The starting design was a 126-residue nanobody directed against XdhC, a xanthine dehydrogenase accessory protein from *Fusobacterium*.

Target sequence: MEDKILNEISKRTSQGKKAALVMITEAIGSTPRKSGAMMGVFEEDIIGTIGGGSIEYKVIQTARELMKSGESQEFSYNLTTDDELRMNCGGSMKGFIKIFSPSPKLLICGAGHIGQKLFNIGKNLEFDIKIIDDREELKIDVPELTLGNFDEILTNEEITENTYIVVATRGHVLDEKVLDLVKNRGAKYIGIIGSKRKITNLKENLEKNSKIRDNIYAPIGLKISNGTPEEIAIEILAEILQVKNGGELVHRSLF

Starting nanobody: DVQLVESGGGLVQAGGSLRLSCAASGFTFSDSTIYWGRQAPGKGREWVSGINGDSTRSAYASSVKGRFTISRDNAKNTLYLQMNNLKPEDTALYYCVKEELVYDKEDNYWYDYDYWGQGTQVTVSS

Structure prediction before any mutation:
């Protein structure tokens, strides 16, 4: 049972879902619950049990609230003094609620000069980051490279509302192909590198053939620098963080 | 203007050899990473082999390792591909490709772009 609980939590988080593990750490007195009892809690279901009844119900509700904030927490109930619980059994129960949140995924499609700058800076952020290119020579400079055909890799890639995609390949045709492979699969963010002229043409073509989604950022990045390759990478990541966290594009300064 | 002119293709029997050349102009060749790509009939473009500016690093697609050798002559601004033990599957249009980091003055913006030559046809008969 415990292996099934842990496997289900891992499965849900790999699918971009939050989960909670509940464990009883101490049970004293006449409680029917044992130390080490485990339960997995998800948005709409659970796996396992910590003993049932009103305590389990309350802990499930608490776990689901904590899933919203991402903060893990201890809990404690005294069965003799808590009016919301059954008071006929003596004892106390303590446990821990551990929240599991998936890392956001960052897919960098293209490992040219800009893609490499983006990867080198972005890997220091809390993303599950992947950089993709079909040129084997680039593994010397980017050992982490996911080497292969974009069509094969992106078709098989899990894309969710926790996925951020940068299209930074080596020309208009390949960029459009990559965009077609990812554009309607639920990503939170799709950014496209290119000149204003290139992006204007791309936008016109998309409007003829499909509806434009509000998750496309083209040209990619905040316009805040004079545009060195490193500064462009910072502008891209700043835009991604603003989209991810819902932040404001303002100064923190009080003056 | 960047120019890449491939030559040396032709018809050859399986097991034979060819040497492709790419004459380059319009840029500082010795500072550039250059590679060979190919496109077989009915298939997408495939990276074949690349070499950096000073020839200290080279790499090959697994399908051609041990059979193909990339080299460059910076004094002549020329890239080469020696192809040995050719197979029918090597039949393709072969391209010389220059990696380029392009600056767009209008948008104050950098992006990656590959410049492709016109290609030279290699046909390997069984």
């Amino acid at each position: 049972m415990e292996d099934k609980i842990l496997n289900e939590i891992s499965k849900r988080t790999s699918q971009g879902k939050k989960a909670a593990l509940v464990m009883i750490t101490e049970a004293i007195g006449s409680t029917p619950r044992k130390s080490g009892a485990m339960m997995g809690v998800f948005e709409e279901d659970i796996i396992g049990t910590i003993g049932g009844g009103s305590i389990e119900y309350k802990v499930i509700q608490t776990a689901r609230e904590l899933m919203k904030s991402g903060e893990s927490q201890e809990f404690s109930y005294n069965l003799t003094t808590d009016d919301e619980l059954r008071m006929n059994c003596g004892g106390s129960m303590k446990g821990f609620i551990k929240i599991f949140s998936p890392s956001p995924k960052l897919l960098i499609c293209g490992a040219g000069h800009i893609g490499q700058k983006l990867f080198n800076i972005g890997k220091n952020l809390e993303f599950d980051i992947k950089i993709i290119d079909d040129r084997e020579e680039l593994k010397i400079d980017v050992p982490e490279l996911t080497l292969g055909n974009f069509d094969e890799i992106l078709t098989n890639e899990e894309i969710t509302e926790n996925t951020y995609i940068v299209v930074a390949t080596r020309g208009h045709v390949l960029d459009e192909k990559v965009l077609d492979l990812v554009k309607n699969r639920g990503a939170k963010y799709i950014g496209i590198i290119g000149s204003k002229r290139k992006i204007t043409n791309l936008k016109e073509n998309l409007e003829k053939n499909s509806k434009i989604r509000d998750n496309i950022y083209a040209p990619i990045g905040l316009k805040i620098s004079n545009g060195t390759p490193e500064e462009i990478a910072i502008e891209i990541l700043a835009e991604i963080l603003q989209v991810k966290n819902g932040g404001e594009l303002v100064h923190r300064s009080l003056f | 203007d960047v120019q890449l002119v491939e030559s040396g293709g032709g018809l050859v029997q399986a097991g034979g050899s060819l040497r492709l050349s790419c004459a380059a102009s319009g840029f500082t060749f010795s500072d550039s990473t250059i590679y060979w790509g190919r496109q077989a009939p009915g298939k997408g473009r495939e990276w074949v082999s690349g070499i950096n500016g000073d020839s200290t690093r080279s790499a090959y697609a697994s399908s051609v390792k041990g059979r193909f050798t990339i080299s460059r002559d910076n004094a002549k601004n020329t890239l080469y591909l020696q192809m040995n033990n050719l197979k029918p599957e090597d039949t393709a249009l072969y391209y010389c490709v220059k990696e380029e980091l392009v600056y767009d003055k209008e948008d104050n913006y950098w992006y990656d772009y590959d410049y492709w030559g016109q290609g030279t046809q290699v046909t390997v008969s069984s």

Residues are numbered sequentially along each chain, not by an antibody scheme. The nanobody's CDR3 lay across target His113 and Ile114 and reached Ile193, Gly194, Pro229 and Ile232. CDR1, CDR2 and part of the framework faced the target's largely acidic stretch from Arg135 to Asp141. All structures and effects on binding were computed from a model's assessment of the interface, not measured. Each variant was made from the best design so far, the template, and compared with it.

The first variant combined Tyr111Trp and Asp112Leu in CDR3. Tyr111 had grazed target Ile114 and Ile193, while Asp112 had packed against Gly112 and His113 and hydrogen-bonded to His113 and the Ile114 backbone. The pair was predicted to impair binding and was dropped. The variant could not be placed reliably. Added bulk or lost hydrogen bonds may have been responsible, but the replacements were not separated.

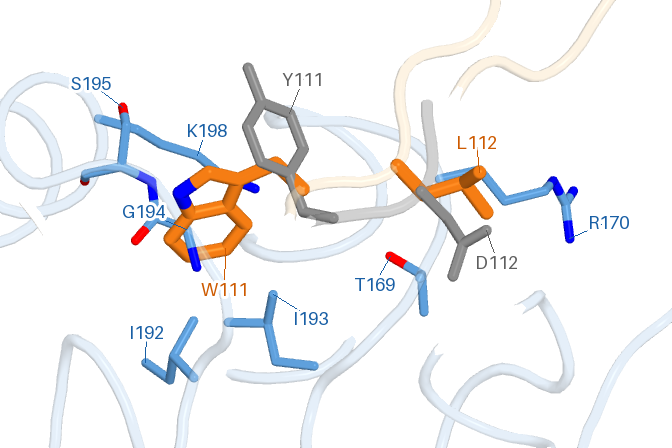
Tyr111Trp and Asp112Leu overlaid on the template's pose near target Arg170, Ile193 and Gly194, with old side chains gray, new ones orange and target residues blue. Throughout, dashed lines are the polar contacts of just the one model drawn; the discussion ignores those that don't recur across predictions.

Asp112Ser removed the same carboxylate from beside target His113 and Ile114. This replacement was predicted to improve binding, and the variant became the template. Ser112 made no steady contact, and the pose shifted. Binder Thr33 now packed against and hydrogen-bonded to target Asp141, and binder Arg57 exchanged its salt bridge with Asp141 for a hydrogen bond to the Ile140 backbone. Binder Trp47 and Ala59 lost their packing against target Arg135 and Glu137, respectively. A small side chain may have freed the nanobody to settle differently, and the aspartate's hydrogen bonds appeared dispensable.

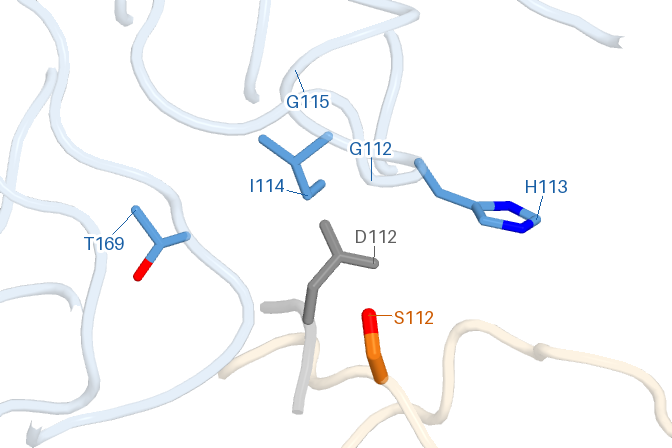
Asp112Ser beside target Gly112, His113 and Ile114.

Gly50Phe in CDR2 was paired with Tyr103Thr in CDR3. The original residues had only brushed target Ile140 and Asn226, respectively. Together the replacements were predicted to impair binding severely, and no dependable pose emerged. A ring may not have fitted where glycine had been, although the loss of the tyrosine could also have mattered.

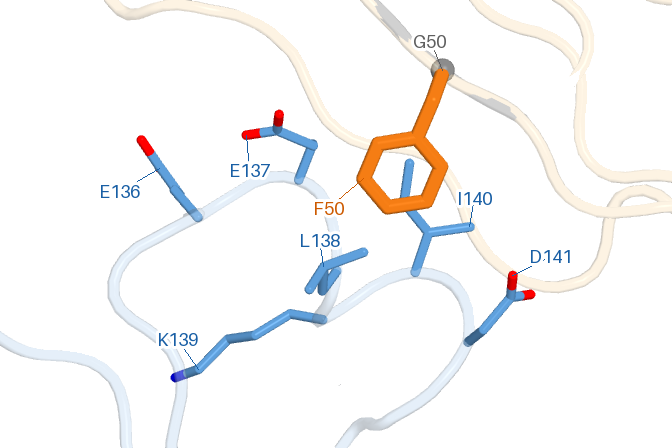
Gly50Phe overlaid on the template's pose near target Glu137, Ile140 and Asp141.

Asn52Phe replaced a CDR2 residue in slight contact with target Ile140 and Asp141. A large impairment of binding was predicted, with the nanobody's position left uncertain. A bulky nonpolar ring was probably a poor neighbor for the charged Asp141.

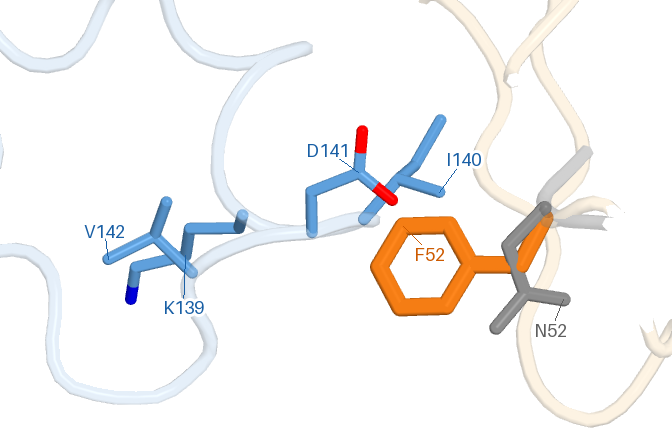
Asn52Phe overlaid on the template's pose beside target Ile140 and Asp141.

In CDR1, Thr33Lys replaced the threonine that packed against and hydrogen-bonded to target Asp141. It was predicted to impair binding greatly. Lysine could in principle pair with aspartate, but no trustworthy pose was found. The site may have required a short hydroxyl-bearing side chain more than an opposite charge.

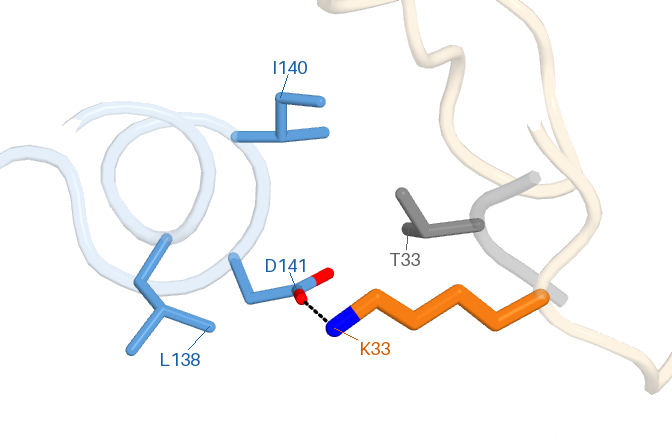
Thr33Lys near target Leu138, Ile140 and Asp141.

Ile51Tyr altered a CDR2 residue at the fringe of target Ile140. Binding was predicted to be much impaired, and the complex had no well-defined arrangement. So slight a contact did not explain the result. This position usually points into a nanobody's core, where tyrosine may have disturbed the support for the loop.

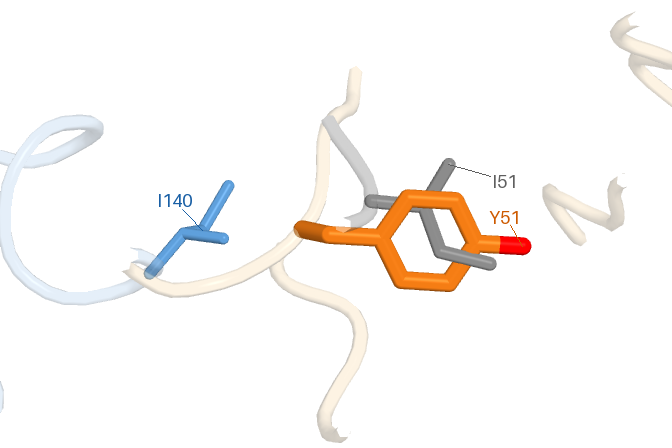
Ile51Tyr overlaid on the template's pose near target Ile140.

Gly50Tyr, made alone, put a ring where the glycine had lightly touched target Ile140. This too was predicted to impair binding severely and gave no reliable pose. Together with the phenylalanine variant, it suggested little room at position 50.

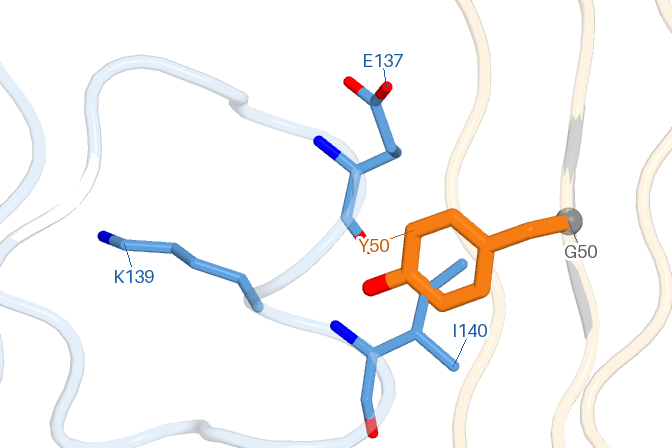
Gly50Tyr overlaid on the template's pose near target Glu137, Lys139 and Ile140.

Thr33Ile kept the branched shape of the threonine but removed the hydroxyl that met target Asp141. The prediction was a large impairment of binding, without a settled pose. Neither isoleucine nor lysine had substituted for threonine, which pointed to the importance of a compact hydrogen-bond donor.

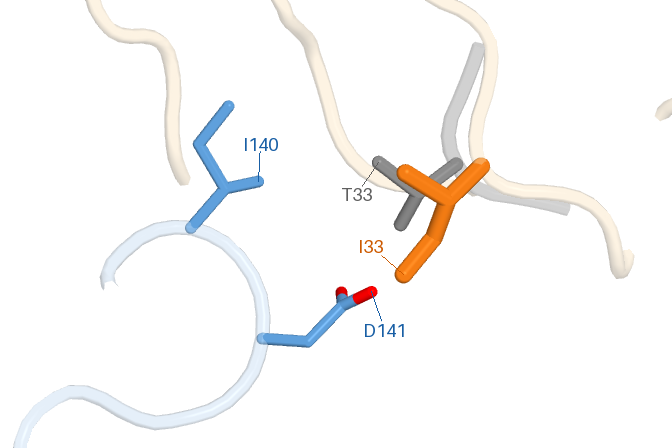
Thr33Ile overlaid on the template's pose beside target Ile140 and Asp141.

Arg57Trp replaced the CDR2 arginine that hydrogen-bonded to the backbone of target Ile140 and packed against Ile140 and Pro143. It was predicted to impair binding heavily, and the variant could not be positioned with confidence. A rigid, neutral ring probably could not reproduce the arginine's reach or its attraction to this acidic region.

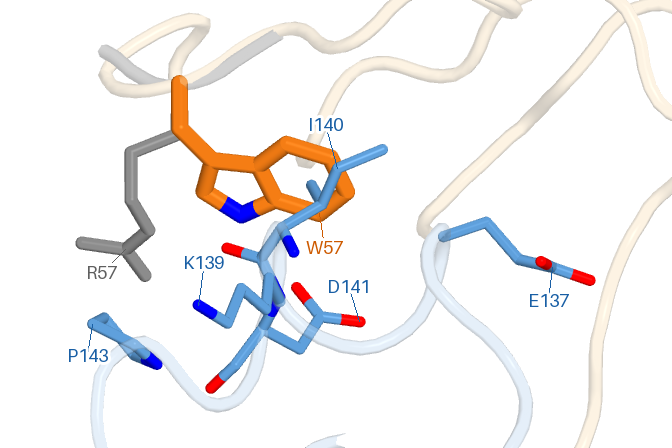
Arg57Trp overlaid on the template's pose near target Ile140, Asp141 and Pro143.

Tyr35Arg and Glu99Arg were introduced together. In the template, Tyr35 of CDR1 packed against target Glu137 and Ile140, and Glu99 of CDR3 against His113. The combination was predicted to impair binding greatly and yielded no credible pose. Lost aromatic packing, or repulsion among the two arginines and target Arg135, might have been the cause.

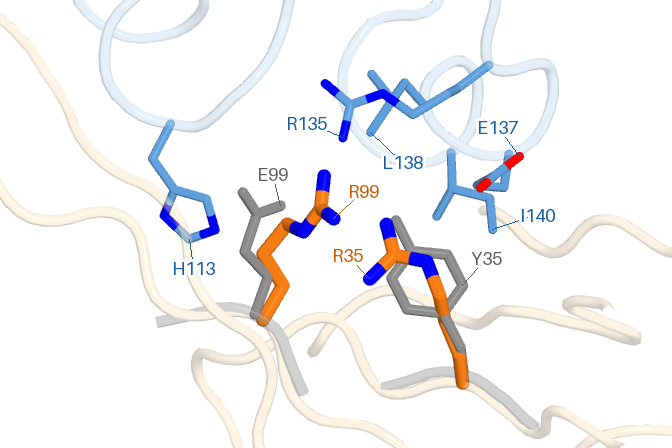
Tyr35Arg and Glu99Arg overlaid on the template's pose near target His113, Arg135, Glu137 and Ile140.

Another variant joined Gly50Ala with Tyr109Phe. Gly50 lay at the edge of target Ile140, and Tyr109 of CDR3 rested on Ile193, Gly194 and Ser195. Although they only added a methyl and removed a hydroxyl, the replacements were predicted to impair binding severely. The pose was unresolved. Position 50 may have tolerated no side chain at all, but a role for the tyrosine hydroxyl could not be excluded.

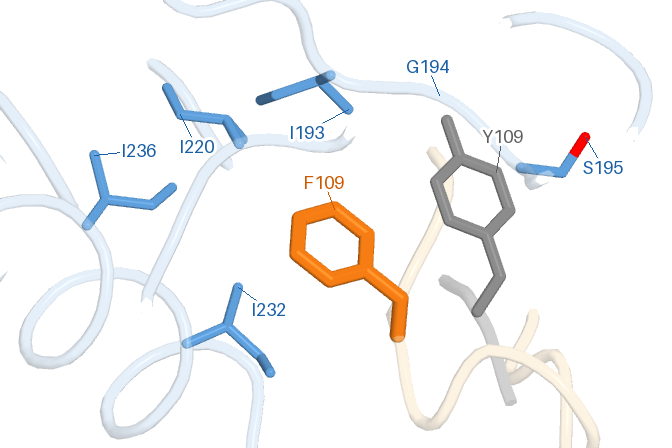
Tyr109Phe near target Ile193, Gly194, Ser195 and Ile232.

Glu99Lys reversed the charge of the residue packed against target His113. Binding was predicted to improve, and this variant became the template. Lys99 formed a salt bridge with target Glu137 and packed against Leu138, although it lay near the like charge of Arg135 and binder Asn108 lost a hydrogen bond to target Asn226. Attraction to Glu137 probably outweighed these costs. The earlier Glu99Arg result could therefore have reflected the accompanying Tyr35Arg or the bulkier head of arginine.

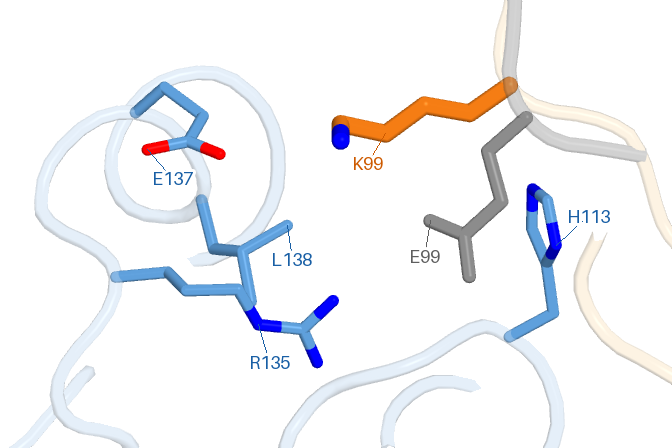
Glu99Lys among target His113, Arg135, Glu137 and Leu138.

Glu100Gln and Asn108Pro changed two CDR3 residues that only skimmed target His113 and Asn226, respectively. The pair was predicted to improve binding and was carried into the template. Gln100 stayed marginally in contact with His113, Pro108 brushed Ser195, and binder Asp107 gained packing against target Arg197. Removing a negative charge or stiffening the loop may have helped, but neither replacement could be credited alone.

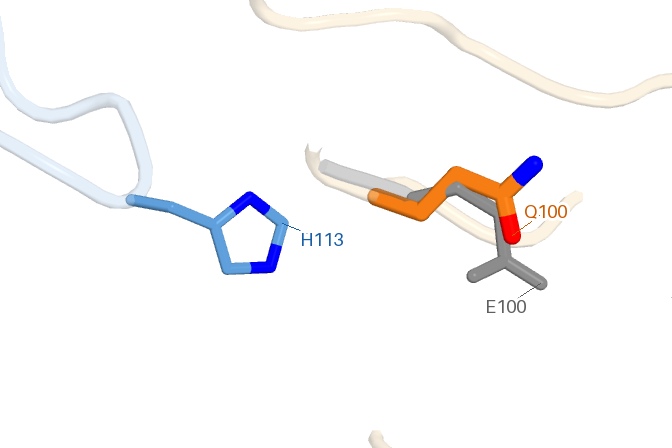
Glu100Gln beside target His113.

Tyr35Thr was combined with Arg57Lys. Tyr35 had packed against target Glu137 and Ile140, while Arg57 had contacted Ile140 and Pro143 and hydrogen-bonded to the Ile140 backbone. These replacements were predicted to impair binding greatly, leaving no dependable pose. Threonine offered less packing surface, and lysine kept the charge without the guanidinium group, so either could have been responsible.

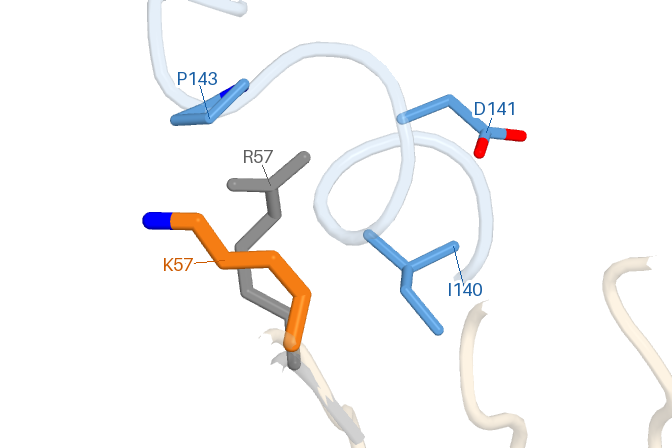
Arg57Lys near target Ile140, Asp141 and Pro143.

The best design carried Glu99Lys, Glu100Gln, Asn108Pro and Asp112Ser, all in CDR3. It was predicted to bind far better than the starting nanobody, with moderate confidence in the modelled interface.

Final sequence: DVQLVESGGGLVQAGGSLRLSCAASGFTFSDSTIYWGRQAPGKGREWVSGINGDSTRSAYASSVKGRFTISRDNAKNTLYLQMNNLKPEDTALYYCVKKQLVYDKEDPYWYSYDYWGQGTQVTVSS

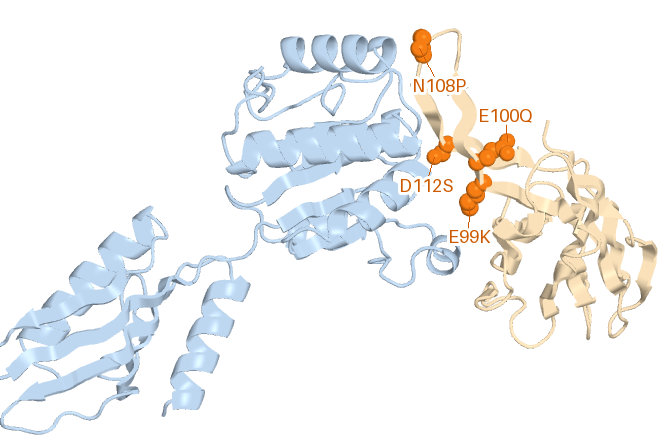
The final complex, with the target pale blue, the nanobody pale orange and side chains that differ from the start shown as orange spheres.

Overall, the predictions favored a binder that engaged two target surfaces. Along Glu136 to Pro143, they favored a short hydroxyl at binder position 33 for Asp141, aromatic packing from Tyr35 and Trp47 around Glu137, arginine at 57 for the Ile140 backbone, and lysine at 99 for Glu137. On the other surface, binder Leu101 packed against His113, Ile114 and Pro229, Tyr109 covered Ile193 to Ser195, and Trp110 lay on Pro229 and Ile232 while hydrogen-bonding to the Gly227 backbone. Binder Asp107 added a hydrogen bond to Ser195. These CDR3 contacts were retained but not tested individually. The predictions also favored serine over aspartate at 112, and Gln100 with Pro108 as a pair. They disfavored aromatic bulk at 50 to 52 and the replacements tried at 33 and 57, as well as every variant that lost Tyr35 or Gly50.